A tyrosine on one of the target's helices is the landmark of this binding site, which also includes nonpolar helical residues and a loop bearing acidic side chains. The target is a bacterial DUF2789 domain-containing protein, and the binder is a 118-residue nanobody. Every structure and binding outcome here is computed, and none is measured.

Target sequence: MDAPVHSTAQLFAQLGLPSDPGSIYRFIDQHRPLPDCVKLSEAPFWTPSQAAFLREGLQADADWAPIIDALNAALHETSDQPALSSPCEM

Starting binder sequence: EVQLVESGGGLVQPGGSLTLSCAASGFTFNIWLMAWYRQAPGKKRELVAGILRAGLAAYMDSVKGRFTISRDNAKNSVYLQMNSLRAEDTAVYYCAASLASPPGRRYWGQGTLVTVSS

Co-folded model of the target and the binder:
């Protein structure tokens, strides 16, 4: 049996954030949507060490990749806004 | 009008499995969060698992490794696969859907009873 895959709660705990399901969803809802041109690890609300973990997790440990990819997609989601017309336009 | 319709509850022995289903209709916006809550008699309603439109899922600690949440965005449906059921999983299970936050509008189904008893 291979090593256990990571969970969303484990990711938030590694980032030093509250990791219960309600806190996870509040965090994502609070910070979405990121503009399409802003990479997940470049978002302004991360500390430098959080950003480094997100970069390293995608590069060093494939077990984090699905979780980080899903978080990236969730933070870029624009479900309640007509934001499709204005991402990254300065 | 918004409706959530749960199904799949029933009586099962400890160690057994059930799959709960919930279909949402009447929404004009994308549903960003679908979730399952449960409430045992005399207890507070608690979040069991949730899944975002993008597929990110989270679970309460006591069900991790036993329960799996999934969703079909095309059908606005959410599913809860429950394996290795225990007596403490006995509860009414409610489907919930959230459109926006904060404060998010949350819609609830009528609930489906799951009883785990030998």
């Amino acid at each position: 049996m291979d090593a256990p895959v990571h969970s969303t709660a484990q990711l938030f705990a590694q980032l030093g954030l509250p990791s219960d399901p309600g806190s996870i969803y509040r965090f994502i809802d609070q910070h979405r949507p990121l503009p399409d041109c802003v990479k997940l690890s470049e978002a302004p609300f991360w500390t430098p060490s959080q950003a480094a973990f997100l970069r390293e997790g995608l590069q060093a440990d494939a077990d984090w990749a699905p979780i980080i990819d899903a978080l990236n997609a969730a933070l870029h989601e624009t479900s309640d806004q007509p934001a499709l017309s204005s991402p990254c336009e300065m | 009008e918004v409706q959530l319709v749960e199904s799949g509850g029933g009586l099962v022995q400890p160690g057994g499995s059930l799959t709960l289903s919930c279909a949402a209709s009447g929404f004009t916006f994308n549903i960003w969060l679908m979730a399952w809550y449960r409430q045992a008699p005399g207890k507070k309603r608690e979040l069991v698992a949730g899944i975002l439109r993008a597929g990110l899922a989270a679970y309460m600690d006591s069900v991790k490794g036993r329960f799996t949440i999934s969703r079909d965005n095309a059908k606005n449906s959410v599913y809860l696969q429950m394996n290795s059921l225990r007596a403490e999983d006995t509860a009414v299970y409610y489907c919930a859907a959230s459109l926006a936050s904060p404060p998010g509008r949350r819609y609830w189904g009528q609930g489906t009873l799951v009883t785990v008893s030998s």

In the starting model, that tyrosine, target Y25, meets binder W32 and L33 in CDR1 and G50, L52 and A58 in CDR2. Binder L56 lies against target T8, A70 and L71, and binder R53 forms a salt bridge with target E77. All substitutions are in the binder, and each mutant is compared with the parent sequence, meaning the best design up to that point.

## Mutant 1

The change is L33->V/R53->N/A57->Q, and the predicted verdict is strongly destabilizing for binding. The mutant has no reliable pose. In the parent, L33 touches target Y25, R53 pairs with target E77, and the A57 backbone hydrogen-bonds to target T8. Removing the positive charge and shortening the leucine may both cost something, but their effects cannot be separated.

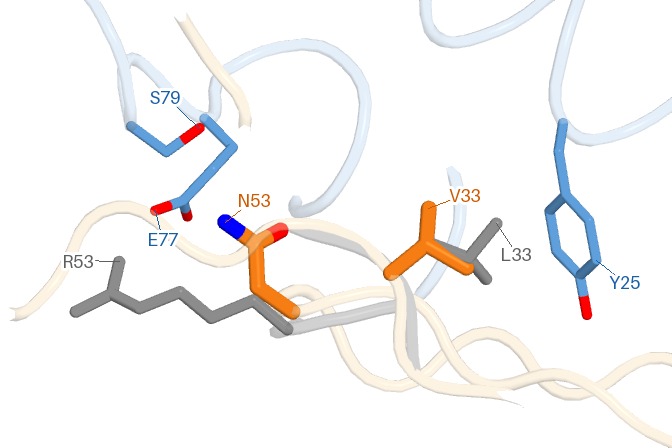
R53->N and L33->V on the parent pose near target Y25, E77 and S79, with old side chains gray, new ones orange and target residues blue. Each close-up shows one of several predicted models, with close polar atoms joined by dashes; the text follows the consensus of the predictions, so the two can differ.

## Mutant 2

What N30->R does is boost predicted binding. N30 only grazes target D80, whereas R30 rests against it, and binder L56 gains contact with target I28. A long, positive side chain plausibly suits this acidic loop, although no salt bridge appears here. This mutant becomes the parent sequence.

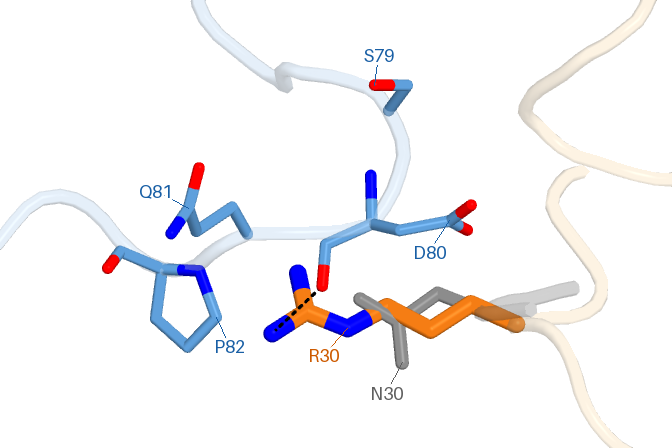
N30->R beside target S79, D80, Q81 and P82.

## Mutant 3

Once A54->P is introduced, the modelled interaction weakens sharply. A54 sits against target A73 and A74, and the proline mutant cannot be placed with confidence. Proline restricts the backbone and may impose a CDR2 shape that the rest of this particular sequence accommodates poorly.

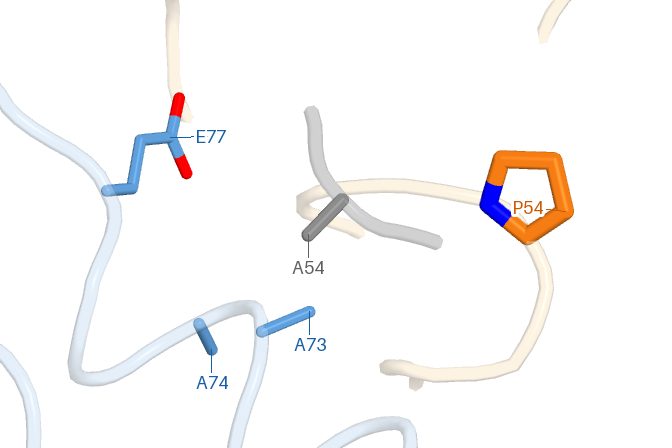
A54->P on the parent pose near target A73, A74 and E77.

## Mutant 4

The R30->D/R106->N mutant is predicted to be far less able to bind the target. D30 keeps only a marginal contact with target D80, and position 106 has no persistent target contact before or after. Repulsion between the two aspartates is a likely cause, though an indirect effect of R106->N remains possible.

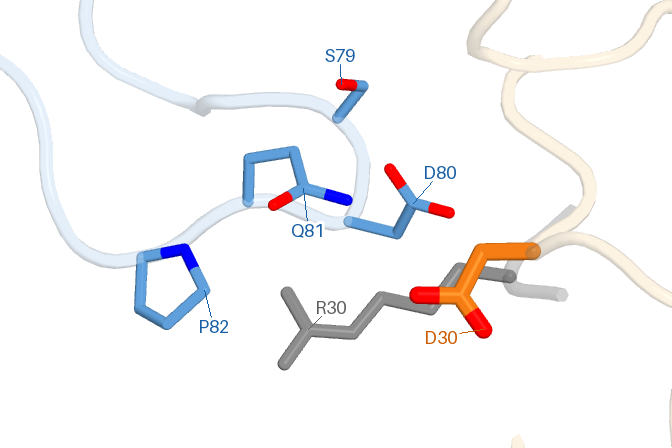
R30->D beside target S79, D80, Q81 and P82.

## Mutant 5

For F29->S/A54->P, the computed verdict is destabilizing for binding. S29 hydrogen-bonds to target D80, which F29 hardly reaches, and P54 stays against target A73 and A74. Binder R30 gains a salt bridge to target E77 as binder R53 loses its packing there. Binder W32 trades packing against target Y25 and D29 for a hydrogen bond to that aspartate and contact with target A74. Compared with mutant 3, serine appears to soften the cost of the proline without cancelling it.

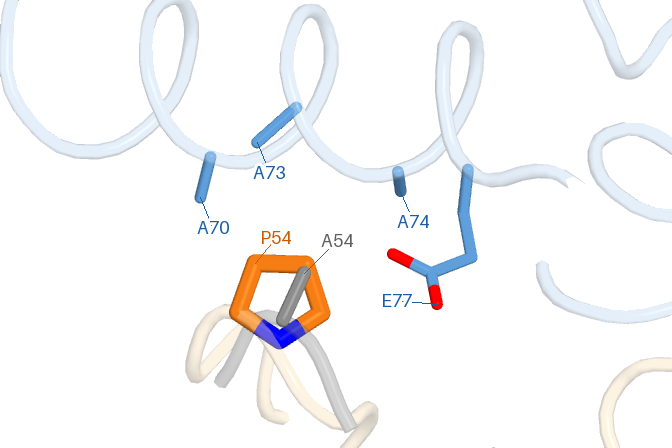
A54->P beside target A70, A73, A74 and E77.

## Mutant 6

What F29->S/W32->F/L33->Q does is reduce predicted binding. S29 settles against target D80, and Q33 still meets target Y25. F32 keeps target I28, R32 and E77 and adds A74, but loses the tryptophan's contacts with target Y25 and D29. Binder R30 again bridges to target E77 as R53 loses its packing, and binder S101 meets target S79. Poorer nonpolar cover of the tyrosine may outweigh the gains, but no substitution is isolated.

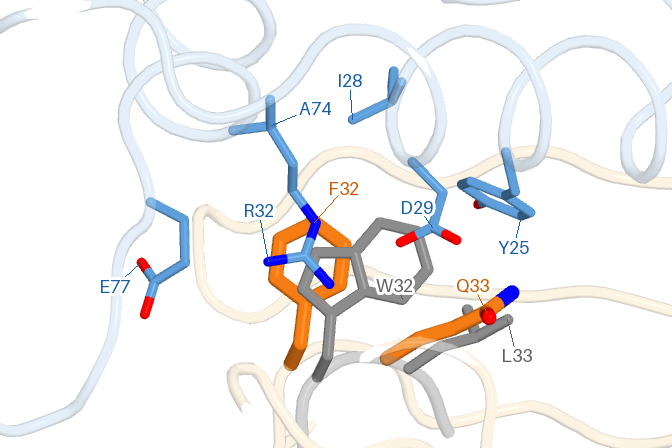
W32->F and L33->Q among target Y25, I28, D29, R32, A74 and E77.

## Mutant 7

Once A58->V is introduced, the predicted interaction weakens greatly. A58 touches target P21 and Y25, and its backbone hydrogen-bonds to the tyrosine. V58 touches target T8, P21 and I24 but loses both links to Y25, while binder L56 leaves target I28. The branched side chain seems too bulky to let the backbone approach the tyrosine.

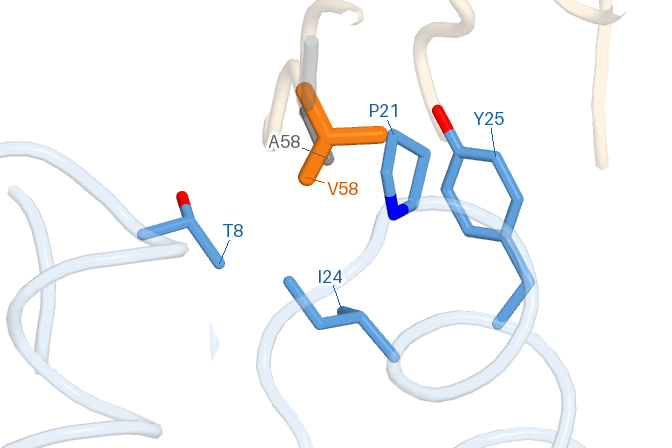
A58->V among target T8, P21, I24 and Y25.

## Mutant 8

R30->N/G50->A/S101->N is expected to leave the binder much less able to bind. N30 still contacts target D80, N101 remains at the fringe of target S79 and D80, and binder W32 gains a hydrogen bond to target E77. A50, however, loses the glycine's backbone hydrogen bond to target Y25. The added methyl may crowd this close approach, although the loss of R30 probably contributes too.

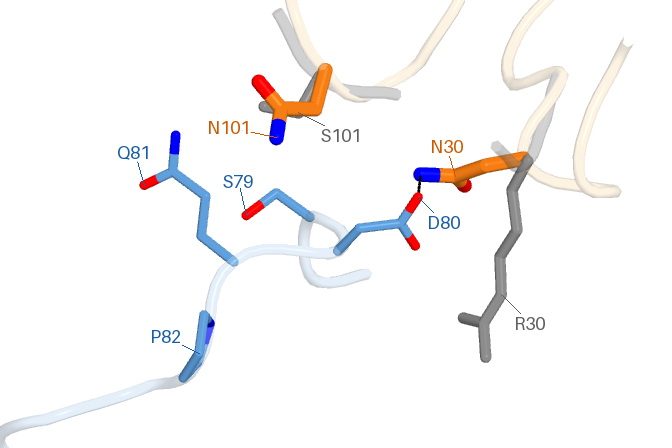
R30->N and S101->N beside target S79, D80, Q81 and P82.

## Mutant 9

The change is R30->N/W32->F, and the modelled verdict is strongly destabilizing for binding. No dependable pose emerges. In the parent, R30 meets target D80, and W32 spans target Y25, I28, D29, R32 and E77. Each new residue allows a pose in another sequence, so weakening both CDR1 contacts together may be the problem.

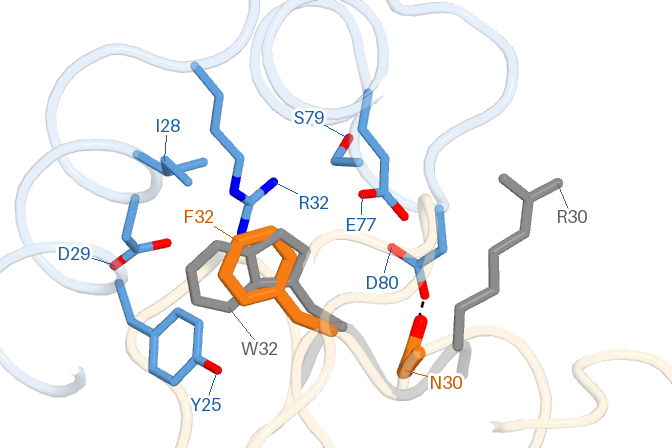
W32->F and R30->N with target Y25, I28, D29, R32, E77 and D80.

## Mutant 10

What P102->D does is sharply reduce computed binding. P102, in CDR3, has no stable target contact, and the mutant's placement is uncertain, so contacts do not explain the result. A looser loop or added negative charge near an acidic site could be responsible.

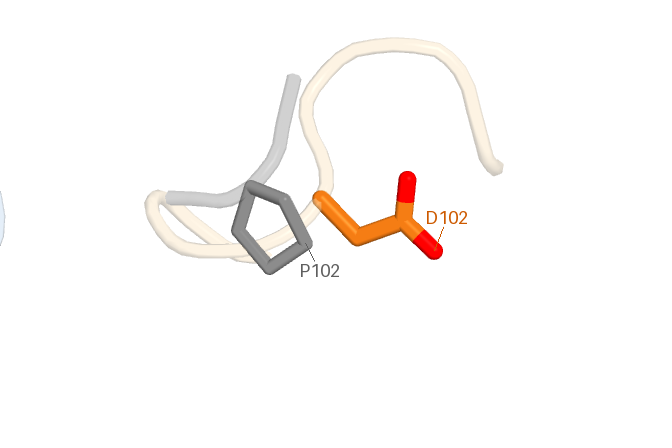
P102->D on the parent pose, with no target residue close enough to draw.

## Mutant 11

Once R30->D/A57->P/A100->L is introduced, the predicted interaction weakens severely. There is no trustworthy pose to inspect. In the parent, R30 touches target D80, the A57 backbone bonds to target T8, and A100 touches target S79 while its backbone bonds to target R32. Charge repulsion at position 30 and crowding at 100 are plausible causes, but neither is isolated.

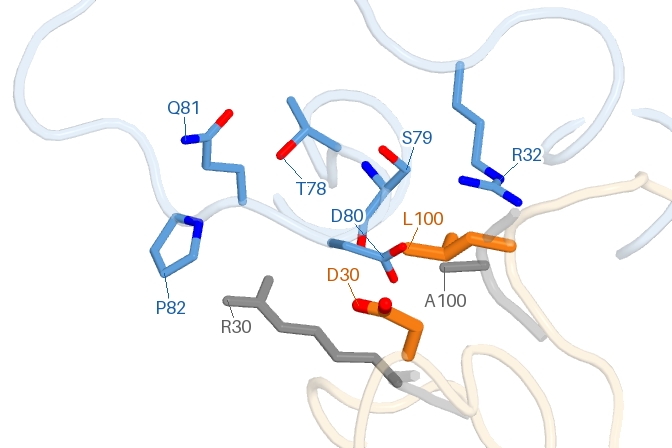
A100->L and R30->D on the parent pose near target R32, T78, S79 and D80.

## Mutant 12

The W32->I/A57->H/P103->K mutant is predicted to be far less able to bind. I32 retains target R32 and E77 but gives up target Y25, I28 and D29. H57 preserves the backbone bond to target T8, and K103 loses a faint contact with target D29. Binder R30 gains a salt bridge to target E77, while binder A100 loses its bond to target R32. Isoleucine probably cannot replace the broad tryptophan ring, though the other substitutions may share the cost.

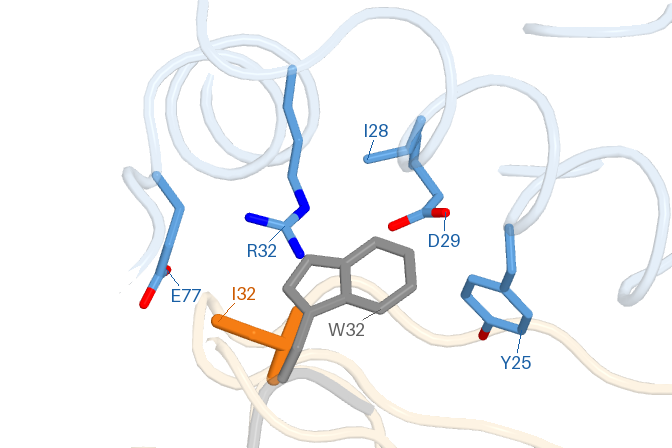
W32->I among target Y25, I28, D29, R32 and E77.

## Mutant 13

For F29->S/A54->P/A57->P, the predicted verdict is stabilizing for binding. S29 gains a hydrogen bond to target D80, P54 stays against target A73 and A74, and P57 keeps the backbone bond to target T8. Binder R30 forms a salt bridge with target E77. Binder W32 stops packing against target Y25, I28 and D29, instead hydrogen-bonding to that aspartate and touching target A74.

Only A57->P separates this sequence from mutant 5, so in this background it turns a loss into a gain. Its own contact is unchanged, which suggests that it helps by holding CDR2 in a suitable shape. All three substitutions enter the parent sequence.

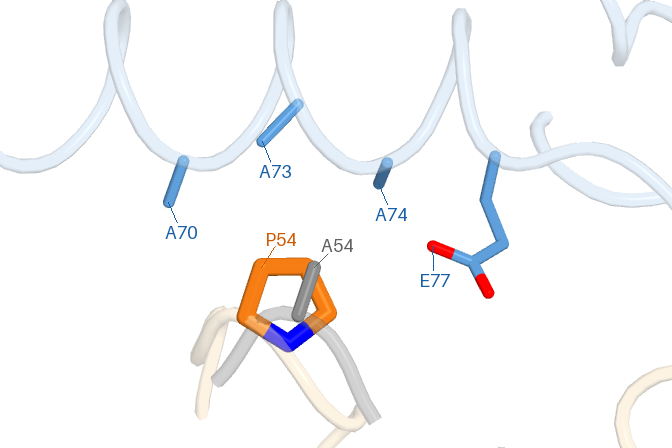
A54->P with target A70, A73, A74 and E77.

## Mutant 14

What L52->R does is greatly reduce predicted binding. L52 lies against target Y25 and I28, and the arginine mutant finds no convincing pose. This nonpolar patch probably offers too little room for a longer side chain and little compensation for burying its charge.

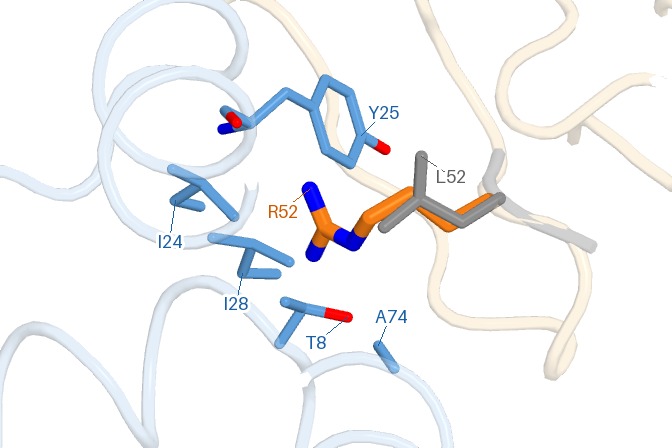
L52->R on the parent pose near target T8, I24, Y25, I28 and A74.

## Mutant 15

Once L56->T is introduced, the computed interaction weakens drastically. L56 nestles among target T8, A70 and L71, with its backbone bonded to target Y25. The mutant cannot be positioned reliably, but threonine is likely too short and polar to fill the same space.

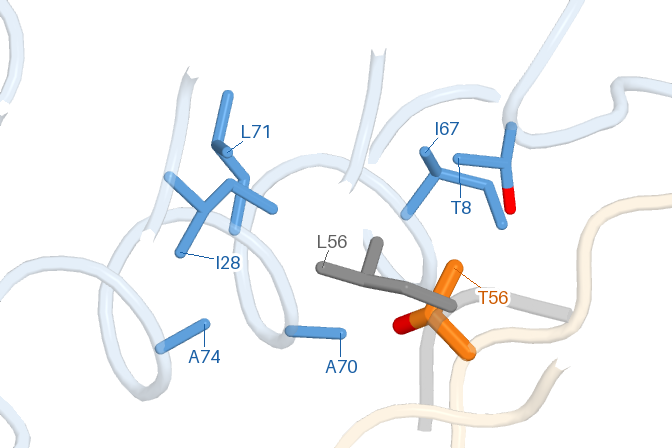
L56->T on the parent pose near target T8, I28, I67, A70, L71 and A74.

## Mutant 16

P57->S/A58->I is expected to leave the binder far less able to bind. The parent's backbone at these positions bonds to target T8 and Y25, and the mutant has no well-defined pose. Isoleucine may crowd the site as valine appears to in mutant 7, while serine removes the proline's restraint.

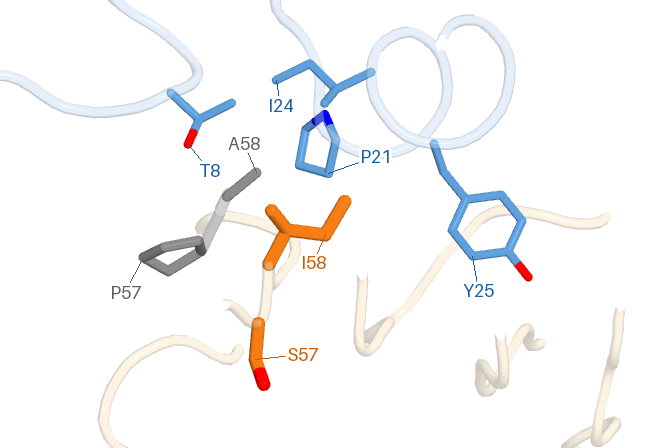
A58->I and P57->S with target T8, P21, I24 and Y25.

## Mutant 17

The change is W32->Y/L52->H, and the computed verdict is strongly destabilizing for binding. The new contacts cannot be assigned with confidence. In the parent, W32 bonds to target D29 and touches target R32, A74 and E77, while L52 covers target Y25 and I28. Tyrosine may not reproduce the tryptophan's bonding geometry, and histidine adds polarity to a nonpolar patch, so either could matter.

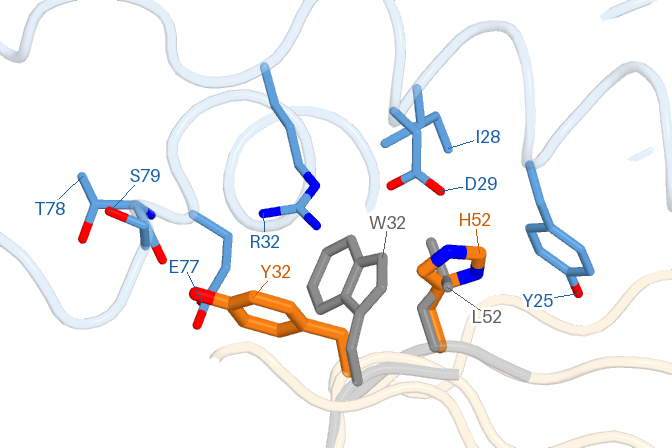
W32->Y and L52->H on the parent pose near target Y25, I28, D29, R32 and E77.

## Mutant 18

What Y59->V/G104->E does is boost modelled binding. Position 59 only brushes target P21 with either side chain, and position 104 makes no lasting target contact. Binder P103 now rests against target D29, while binder A58 loses its packing against target Y25 but keeps the hydrogen bond. Direct contacts do not explain the gain, which may reflect a shift in loop shape. Both substitutions are carried forward.

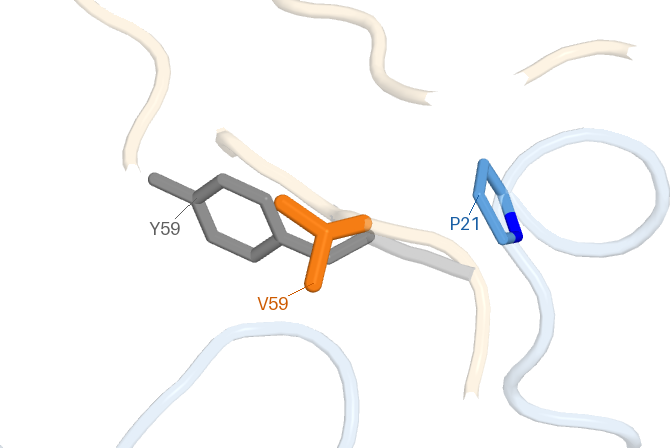
Y59->V beside target P21.

## Mutant 19

Once P54->M is introduced, the predicted interaction weakens. M54 keeps target A73 and A74 and also reaches target E77. Binder R30 gains a hydrogen bond to the backbone of target T78 and a salt bridge with target D80. Binder W32 regains target I28 but loses its hydrogen bond to target D29. That bond and the proline's rigidity may be worth more than the added contacts.

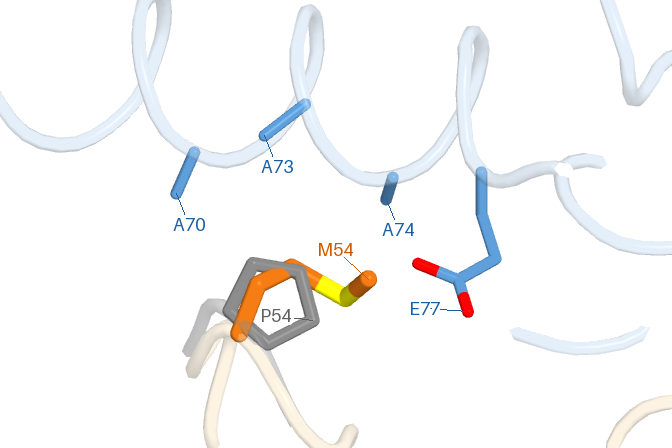
P54->M beside target A70, A73, A74 and E77.

## The resulting design

The best design is mutant 18, which carries F29->S/N30->R/A54->P/A57->P/Y59->V/G104->E. It is predicted to bind far better than the starting sequence, with a confidently modelled interface.

Final binder sequence: EVQLVESGGGLVQPGGSLTLSCAASGFTSRIWLMAWYRQAPGKKRELVAGILRPGLPAVMDSVKGRFTISRDNAKNSVYLQMNSLRAEDTAVYYCAASLASPPERRYWGQGTLVTVSS

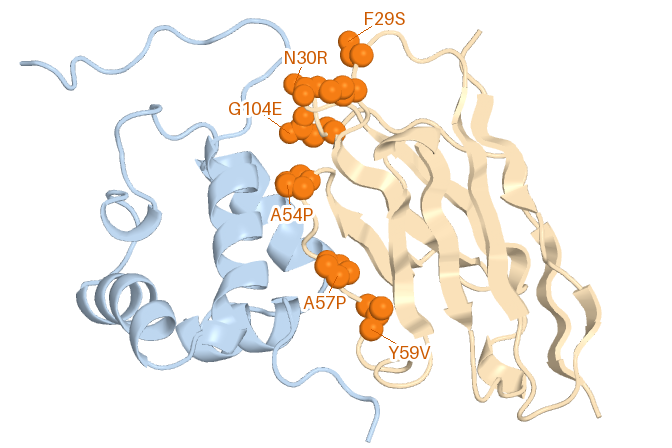
The final complex, with the target pale blue, the binder pale orange and side chains that differ from the start as orange spheres.

## What this target wants

The predictions favor a CDR2 that fits closely around target Y25, with backbone hydrogen bonds from binder G50, I51, L56 and A58. That fit appears to need small residues at binder positions 50 and 58, and leucines at 52 and 56 to cover the nonpolar helical surface. Prolines at 54 and 57 are favored together with S29, although P54 alone is not.

In CDR1, they favor tryptophan at 32, spanning target D29, R32, A74 and E77, and a small hydrogen-bonding residue at 29 facing target D80. Arginine is preferred at 30, near the acidic loop, though it is not among the final model's firm contacts. In CDR3, binder A100, S101 and P103 meet target R32, S79 and D29, respectively.

The predictions disfavor branched bulk at binder position 58, charged or polar replacements at 52 and 56, and aspartate in place of P102. Smaller residues at 32 and aspartate at 30 also fare poorly, although both appear only alongside other substitutions.